Reading a nanobody's grip on a four-helix bundle, one mutation at a time

The surface we looked at lies on a bacterial four helix bundle protein. It is a patch of helix faces bordered by a loop near the start of the chain. Greasy and aromatic side chains sit in its middle, with acidic and basic ones around them. The binder laid over it was a nanobody, a single antibody domain that makes contact through its three CDR loops and part of its framework. Structures and outcomes here were all computed by a prediction model, and none has been tested by experiment.

Target sequence: MDSGLTSGVRHPGLAAGRWHTLSLAEQMGNIGSEVGRARRWRDRDHGQFESAAFRALELLELTIRDPRWRRRLKELTRVKEIFCDEVWGSRVYQTNLEALERYFNVFALYARRDK

Starting nanobody: EVQLVESGGGQVETGGSLRLSCQASGSISTIPRMAWFRQRPGKEREFVATIPWRGNTTTYGSSVKGRFTISRDNAKSTVYLQMNSLKPEDTAVYYCYALLTSLSSWGQGTQVTVSS

Folding the sequences together gives this model.
Amino acid sequence: MDSGLTSGVRHPGLAAGRWHTLSLAEQMGNIGSEVGRARRWRDRDHGQFESAAFRALELLELTIRDPRWRRRLKELTRVKEIFCDEVWGSRVYQTNLEALERYFNVFALYARRDK
Amino acid sequence: EVQLVESGGGQVETGGSLRLSCQASGSISTIPRMAWFRQRPGKEREFVATIPWRGNTTTYGSSVKGRFTISRDNAKSTVYLQMNSLKPEDTAVYYCYALLTSLSSWGQGTQVTVSS
């Protein structure tokens, strides 16, 4: 019985089907794109900022749920904690959205080269 | 693990008010932030409001700012959404959301219907 995880996946708008066909590089690149959107909207339109940040988080959580990446789970959950603190927390990790965007983009480049 | 139960949805006329509740149970000491989201018919889920579990900084989506108020009662492990001046466009399923250090948790949703 898989009651806890399936309720999160059943929410509309982020159906997991096609996400789990993507490589890790593709997943990380898409997350980085949404982090970049959040960075660009942060001081311009709070609603658009929150929407982009929420979408980045939803994609990251889909990557965290992808069993293919279980060996990276500690890294991915740590990045989630840092991202959420930067967006909604007290910003105690001393980072910013530019640095997080670079993290995802560099990760995607590295994973792509590991063909 | 955290479980979320929404209540307070229903039908109301345009201009009316409703108050949604979301009671959290389980490992609630690990919740840094709670939020409300909604999904309008035929639309993607959208952000409505968020509140930290500790502290008082609240944030709202542009379509609800000034009309909706998020609040919490830590003693009851409950987050509220007070919805005033309701419009037909506010008709949606409203979901409670708990941001967790592991995987975030969603409620099952509560229907709000605003009639003309």
């Amino acid at each position: 019985m898989d009651s806890g995880l399936t309720s999160g996946v059943r929410h509309p708008g982020l159906a997991a089907g096609r996400w789990h066909t993507l490589s890790l590089a593709e997943q990380m690149g898409n997350i980085g794109s949404e982090v970049g959107r959040a960075r660009r909207w942060r001081d311009r339109d709070h609603g658009q900022f929150e929407s982009a940040a929420f979408r980045a988080l939803e994609l990251l959580e889909l990557t965290i749920r992808d069993p293919r990446w279980r060996r990276r789970l500690k890294e991915l959950t740590r990045v989630k904690e840092i991202f959420c603190d930067e967006v909604w927390g007290s910003r105690v990790y001393q980072t910013n959205l530019e640095a997080l965007e670079r993290y995802f983009n560099v990760f995607a480049l590295y994973a792509r080269r590991d063909k | 693990e955290v479980q979320l139960v929404e209540s307070g949805g229903g039908q109301v006329e345009t201009g009316g008010s409703l108050r949604l509740s979301c009671q959290a149970s389980g490992s609630i000491s690990t919740i840094p932030r709670m939020a409300w989201f909604r999904q309008r018919p035929g639309k993607e889920r959208e952000f409505v409001a968020t509140i930290p579990w500790r502290g008082n900084t609240t944030t709202y989506g542009s379509s609800v700012k000034g009309r909706f108020t998020i609040s919490r009662d830590n003693a009851k492990s409950t987050v509220y959404l007070q919805m005033n001046s309701l419009k037909p466009e506010d008709t949606a399923v409203y979901y409670c959301y708990a941001l967790l250090t592991s995987l975030s948790s969603w409620g099952q949703g509560t229907q709000v219907t605003v009639s003309s």

Residues are numbered sequentially along each chain, not by an antibody scheme. On the target, Phe54, Leu57, Cys84 and Trp88 formed the apolar center, with Glu50, Glu58, Glu61, Arg65 and Lys80 nearby. In the starting model, the binder's Arg33 and Leu99 lay against Trp88, its Phe37 met Phe54, and its Ser102 and Ser104 hydrogen-bonded near Lys80 and Glu61. Each round changed the best design so far, which I'll call the template.

The first round made one mutation in CDR3, Tyr97→Phe. It was predicted to bind far better, and became the template. Tyr97 had made only slight contact with the target's Leu57 and Glu61. Phe97 packed against Phe54 and Leu57, the binder settled a little differently, and the binder's Thr50 now reached Phe54 too. A likely reason is that a ring without a hydroxyl suits an apolar spot better.

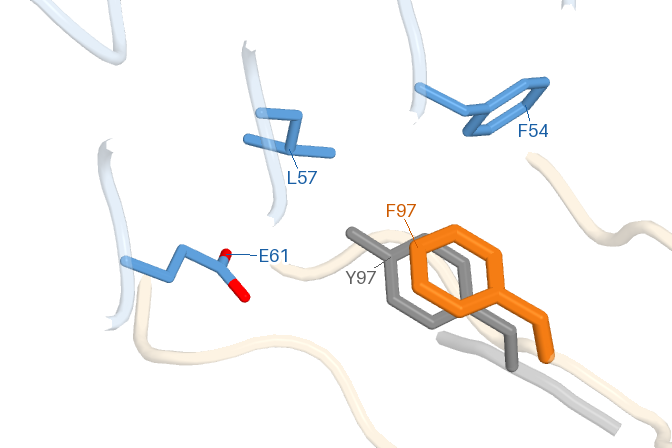
Tyr97→Phe, with the old side chain in gray, the new one in orange and the target's Leu57, Phe54 and Glu61 in blue. The close-ups each come from a single predicted structure, whose polar contacts are dashed; the text goes by what most predictions agree on, which may be fewer bonds.

The next round, still in CDR3, was Leu99→Gln. This one was predicted to bind worse, so the template stayed. Both side chains packed on the target's Trp88, so the contact list doesn't explain the drop. Perhaps the polar glutamine was simply less at home against that large ring.

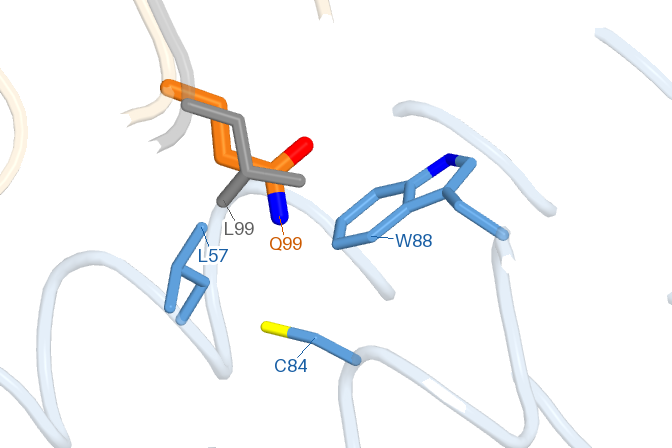
Leu99→Gln beside the target's Leu57, Cys84 and Trp88.

Then came three CDR3 mutations together: Phe97→Tyr + Leu99→Gln + Ser102→Thr. The combination was predicted to bind far worse, and was dropped. Tyr97 kept Leu57 and gained a hydrogen bond to the target's Glu61, but lost Phe54. Gln99 moved from Trp88 to Cys84, and Thr102 packed on Thr77 where Ser102's backbone had hydrogen-bonded to Lys80. The whole binder sat differently. The new hydrogen bond evidently did not make up for the rest, though the three changes can't be separated.

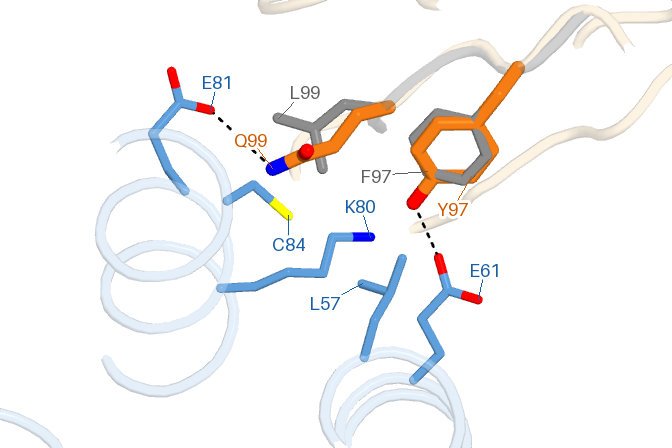
Phe97→Tyr and Leu99→Gln near the target's Leu57, Glu61, Lys80, Glu81 and Cys84, with the old binder laid onto the new pose.

Another round touched all three loops: Arg33→Tyr + Thr50→Glu + Leu103→Phe. It was predicted to bind far worse, leaving the template alone. Before, Arg33 lay on Trp88, Thr50 on the target's Glu50 and Phe54, and Leu103 on Glu61, Ile64 and Arg65. The model couldn't place the variant reliably, so there are no new contacts to read. One plausible contributor is the binder's new Glu50, a negative charge brought in where the target already had its own Glu50.

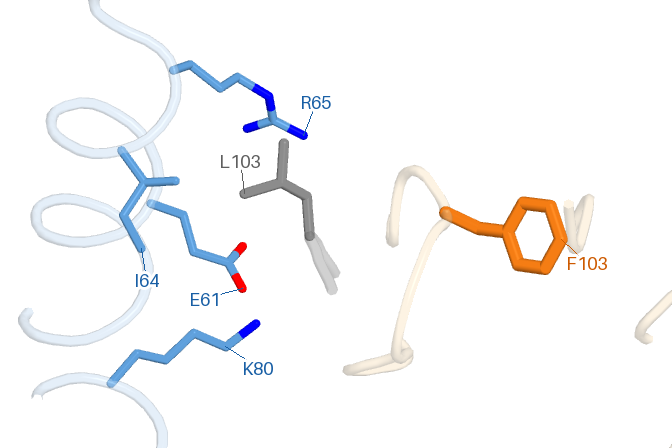
Leu103→Phe near the target's Glu61, Ile64, Arg65 and Lys80, with the variant laid onto the earlier pose.

Next were Pro32→Asn in CDR1 and two CDR3 changes, Leu99→Gln + Ser102→Thr. Together they were predicted to bind better, and this design became the template. Residue 32 had no steady target contact before or after. Gln99 kept Trp88 and added Leu57, while Thr102 kept the backbone hydrogen bond to Lys80. Elsewhere, the binder's Trp106 gained contact with Gly8, including a hydrogen bond to its backbone, and Leu100 lost a backbone bond to Lys80. Since Leu99→Gln alone had been predicted to do worse, the gain seems to depend on its companions, but no round showed which one.

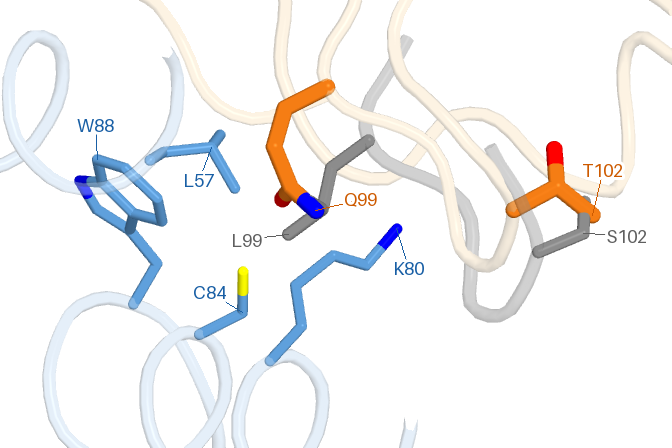
Leu99→Gln and Ser102→Thr near the target's Leu57, Lys80, Cys84 and Trp88.

From that template came Thr59→Leu in CDR2, with Thr101→Gln + Leu103→Phe in CDR3. The trio was predicted to bind far worse, so nothing carried over. Thr59 had packed on the target's His46 and Glu50, Thr101 had only brushed Lys80, and Leu103 had covered Glu61, Ile64 and Arg65. No trustworthy placement came back for the variant. Leucine offers nothing polar to His46 and Glu50, which may have hurt, but the blame can't be divided.

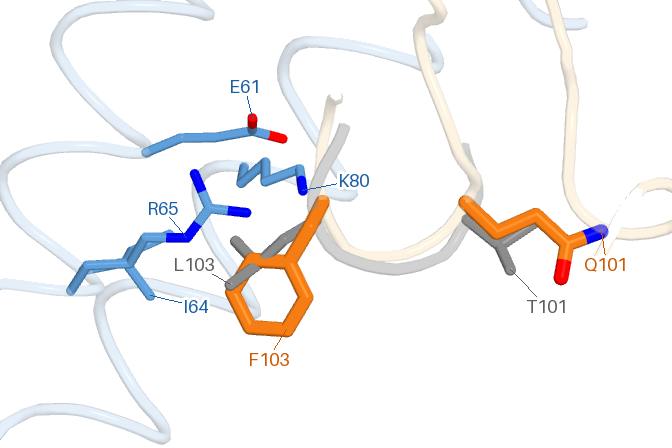
Leu103→Phe and Thr101→Gln near the target's Glu61, Ile64, Arg65 and Lys80.

The same three positions changed again, as Thr59→Ile + Thr101→Ser + Leu103→His. Again the prediction was far worse binding, and the template held. The contacts at stake were those just described, and again the model gave no dependable pose. Histidine is more polar than leucine, so it may have been a poorer cover for Ile64.

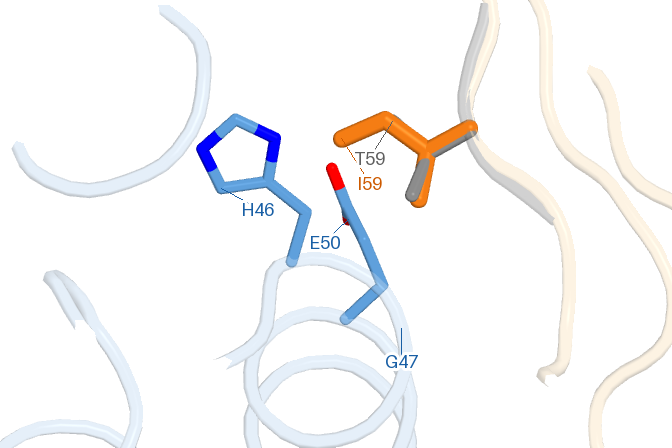
Thr59→Ile near the target's His46, Gly47 and Glu50, with the variant laid onto the earlier pose.

The following round combined Arg33→Ile + Leu100→Phe + Leu103→Phe. It was predicted to bind far worse, and the template was kept. Arg33 now lay across both Phe54 and Trp88, Leu100 made only passing contact with Lys80, and Leu103 held its usual three neighbors. The variant's position was too uncertain to read. Isoleucine is shorter than arginine and uncharged, which may have weakened the hold on those two rings.

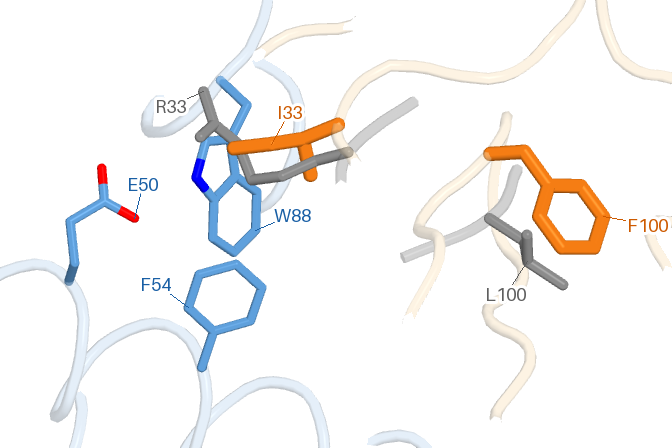
Arg33→Ile and Leu100→Phe near the target's Glu50, Phe54 and Trp88.

Attention moved to Ala35→Val + Ser104→His + Ser105→Ala. These too were predicted to bind far worse together, and were not kept. Ala35 had packed on Phe54. Ser104 had hydrogen-bonded through its backbone to Glu61 and Arg65, and through its side chain to Glu61. Ser105 had no steady contact. With no reliable pose for the variant, the best guess is crowding, since valine and histidine are both bulkier than what they replaced.

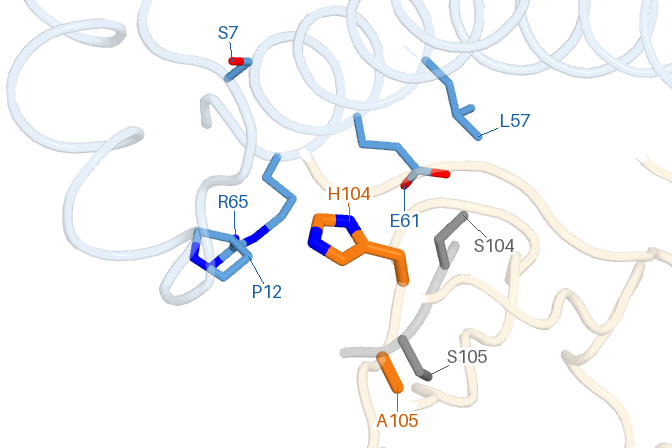
Ser104→His and Ser105→Ala near the target's Ser7, Pro12, Leu57, Glu61 and Arg65.

A single mutation followed, Arg33→Thr in CDR1. Binding was predicted to be far worse, and the template stood. With nothing else changed, this drop belongs to position 33. Arg33 had lain on Phe54 and Trp88, and the model found no firm placement without it. Threonine is much shorter and carries no charge, so it probably can't cover both rings.

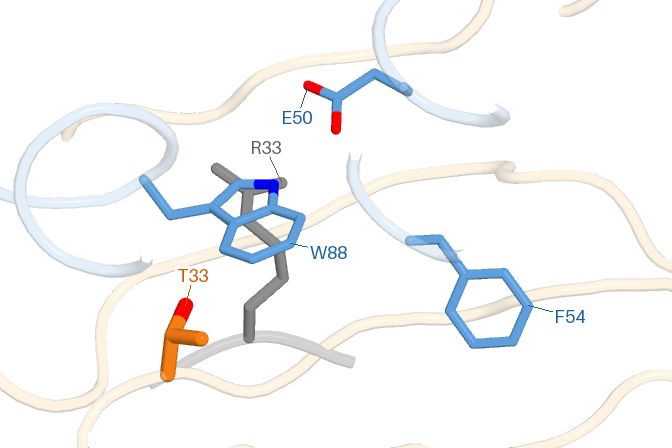
Arg33→Thr near the target's Glu50, Phe54 and Trp88.

Back in CDR3, Gln99→Tyr was tried alone. It was predicted to bind far worse, and was set aside. Tyr99 kept Leu57 and Trp88 and even added Cys84. But the binder shifted, and the Arg45 salt bridge to the target's Glu58 went, along with Trp106's contacts at Gly8. The larger ring may have pushed the nanobody off its earlier seat.

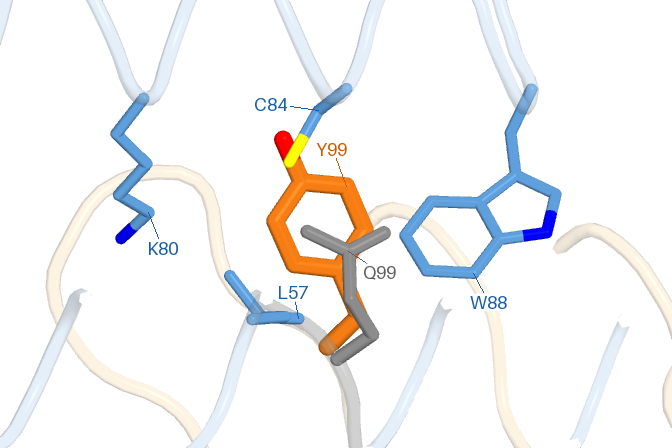
Gln99→Tyr near the target's Leu57, Lys80, Cys84 and Trp88.

Three more CDR3 changes came together: Phe97→Tyr + Gln99→Lys + Thr102→Ser. They were predicted to bind far worse, with the template unchanged. Phe97 had packed on Phe54 and Leu57, Gln99 on Leu57 and Trp88, and Thr102's backbone had held Lys80. The variant had no dependable pose. A charged lysine in an apolar pocket is one possible cause, and the return of tyrosine's hydroxyl is another.

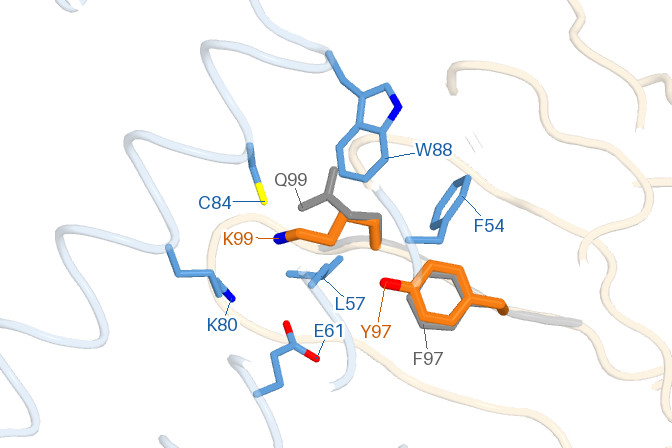
Phe97→Tyr and Gln99→Lys near the target's Phe54, Leu57, Glu61, Lys80, Cys84 and Trp88, with the variant laid onto the earlier pose.

Position 99 came up again, with Gln99→Ile alone. The prediction was far worse binding, so glutamine stayed. Ile99 touched only Cys84, giving up Leu57 and Trp88. The binder shifted, and Arg33 lost Phe54, Thr50 lost the target's Glu50, and Trp106 lost its hydrogen bond to Gly8. Those losses fit the drop, though they don't say why isoleucine set off the shift.

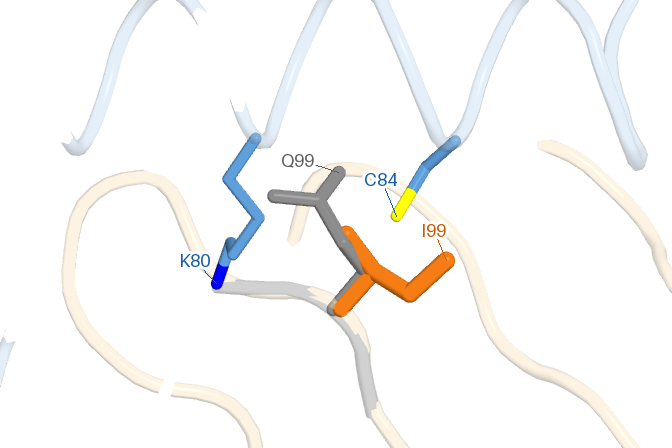
Gln99→Ile near the target's Lys80 and Cys84, with the old binder laid onto the new pose.

Another trio was Thr59→His + Gln99→Tyr + Thr101→Phe. It was predicted to bind far worse, and the template remained. His59 hydrogen-bonded to the target's His46 but lost Glu50. Tyr99 kept Leu57 and Trp88, and Phe101 packed on Glu81. As the binder shifted, Arg33 and Thr50 both lost Phe54, and Ser104 lost its backbone bond to Arg65. Gln99→Tyr alone had already been predicted to do far worse, so it may account for much of this.

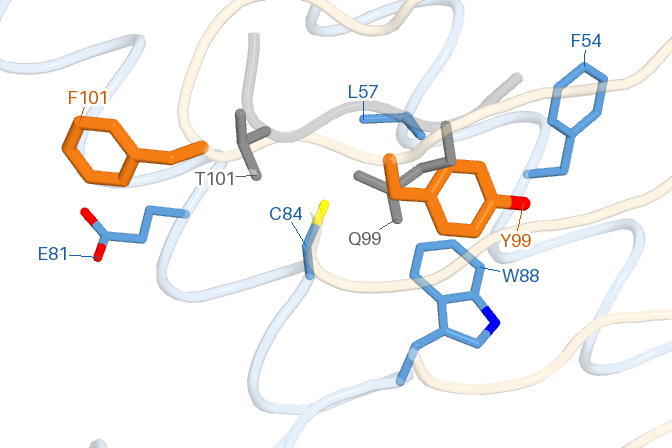
Gln99→Tyr and Thr101→Phe near the target's Phe54, Leu57, Glu81, Cys84 and Trp88.

Then Gln99→Val, again by itself. Predicted binding was about the same, and the template was left as it was. Val99 kept Leu57 and Trp88 and added Phe54. Valine is small and apolar, which probably let it fit here without disturbing its neighbors.

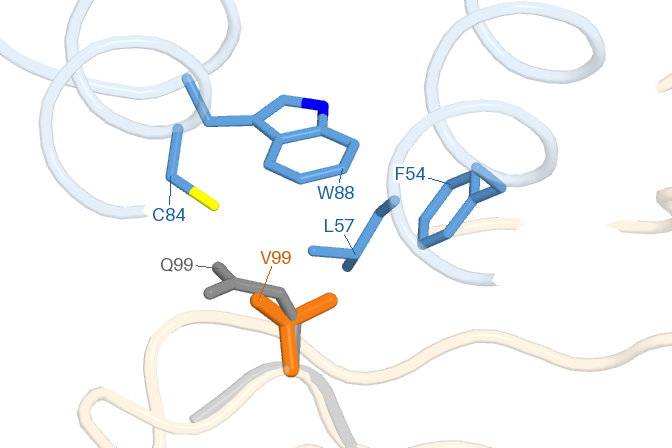
Gln99→Val near the target's Phe54, Leu57, Cys84 and Trp88.

The next combination was Thr59→Arg + Leu103→Ile + Ser104→Leu. It was predicted to bind far worse, and was not carried forward. Arg59 kept His46 but lost Glu50, Ile103 only grazed Glu61 and Lys80, and Leu104 packed on Leu57 and Glu61. The binder shifted, trading Arg45's salt bridge to Glu58 and the contacts of Arg33 and Ala35 with Phe54 for a Glu44 salt bridge to Arg55 and Trp106 packing on Phe54. Leucine's side chain can't form the hydrogen bond that Ser104's made to Glu61, which may be part of the cost.

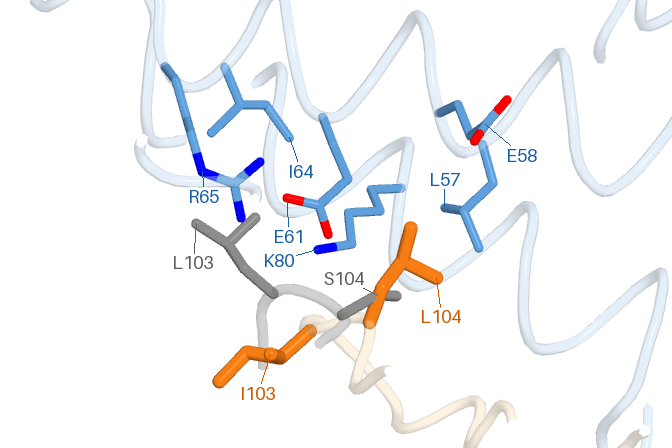
Ser104→Leu and Leu103→Ile near the target's Leu57, Glu58, Glu61, Ile64, Arg65 and Lys80.

One more round joined Thr50→Ile + Gln99→Val + Ser105→Thr. It was predicted to bind far worse, and the template stayed put. Ile50 left the target's Glu50 and Phe54 for Trp88, Val99 barely met Cys84, and residue 105 still had no steady contact. The shifted binder also lost Arg33 and Ala35 from Phe54, and Arg45 from Glu58. Valine at 99 had been tolerated alone, so suspicion falls on its partners or on the combination.

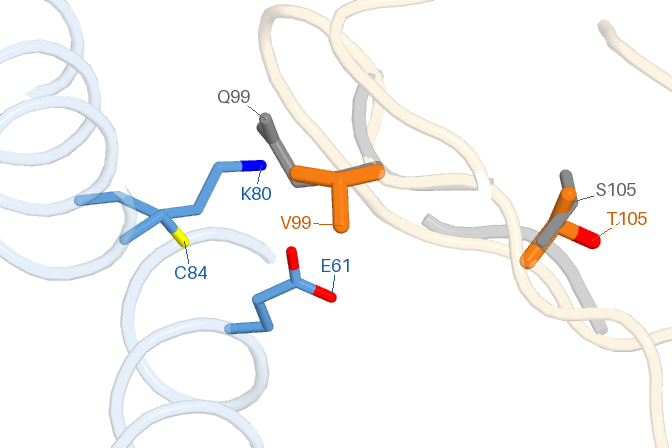
Gln99→Val and Ser105→Thr near the target's Glu61, Lys80 and Cys84, with the old binder laid onto the new pose.

That left the template from the Pro32→Asn + Leu99→Gln + Ser102→Thr round as the overall best. It also carried the earlier Tyr97→Phe, and was predicted to bind far better than the starting nanobody.

Final nanobody: EVQLVESGGGQVETGGSLRLSCQASGSISTINRMAWFRQRPGKEREFVATIPWRGNTTTYGSSVKGRFTISRDNAKSTVYLQMNSLKPEDTAVYYCFAQLTTLSSWGQGTQVTVSS

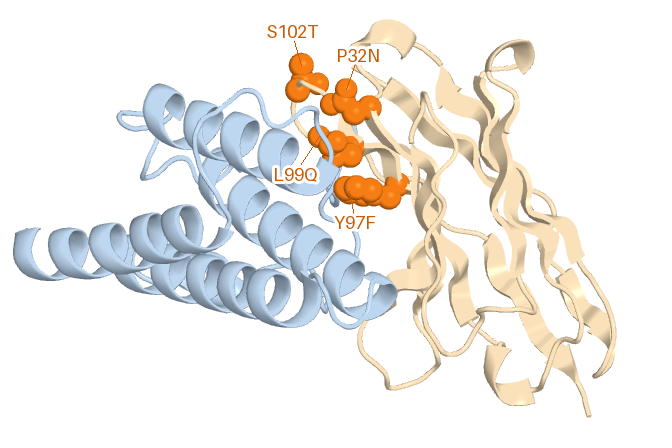
The whole final complex, with the target in pale blue, the binder in pale orange and the side chains that differ from the start as orange spheres.

So what does this target want from a binder? The predictions favor an aromatic, purely apolar side chain at 97, against Phe54 and Leu57. Phenylalanine gave a large gain by itself, and both combinations that restored tyrosine did far worse. They also favor keeping Arg33 over Phe54 and Trp88, since threonine alone was costly there. Position 99 needs a modest side chain that reaches Leu57 and Trp88: glutamine and valine were about equal in the final setting, while tyrosine and isoleucine were far worse. Neither size nor polarity alone explains that pattern.

Elsewhere the evidence is softer, because the mutations came in groups. Every group that replaced Thr59, Leu103 or Ser104 was predicted to do far worse. The safer reading is to keep a small polar residue at 59 by His46 and Glu50, leucine at 103 over Ile64, and serine at 104 for Glu61. Small residues at 35 and 50, beside Phe54, also look worth keeping, as does a backbone hydrogen bond from 102 to Lys80. What the predictions warn against most is any change that shifts the whole nanobody, because new contacts in one place rarely paid for those lost around Phe54, Glu58 and Gly8.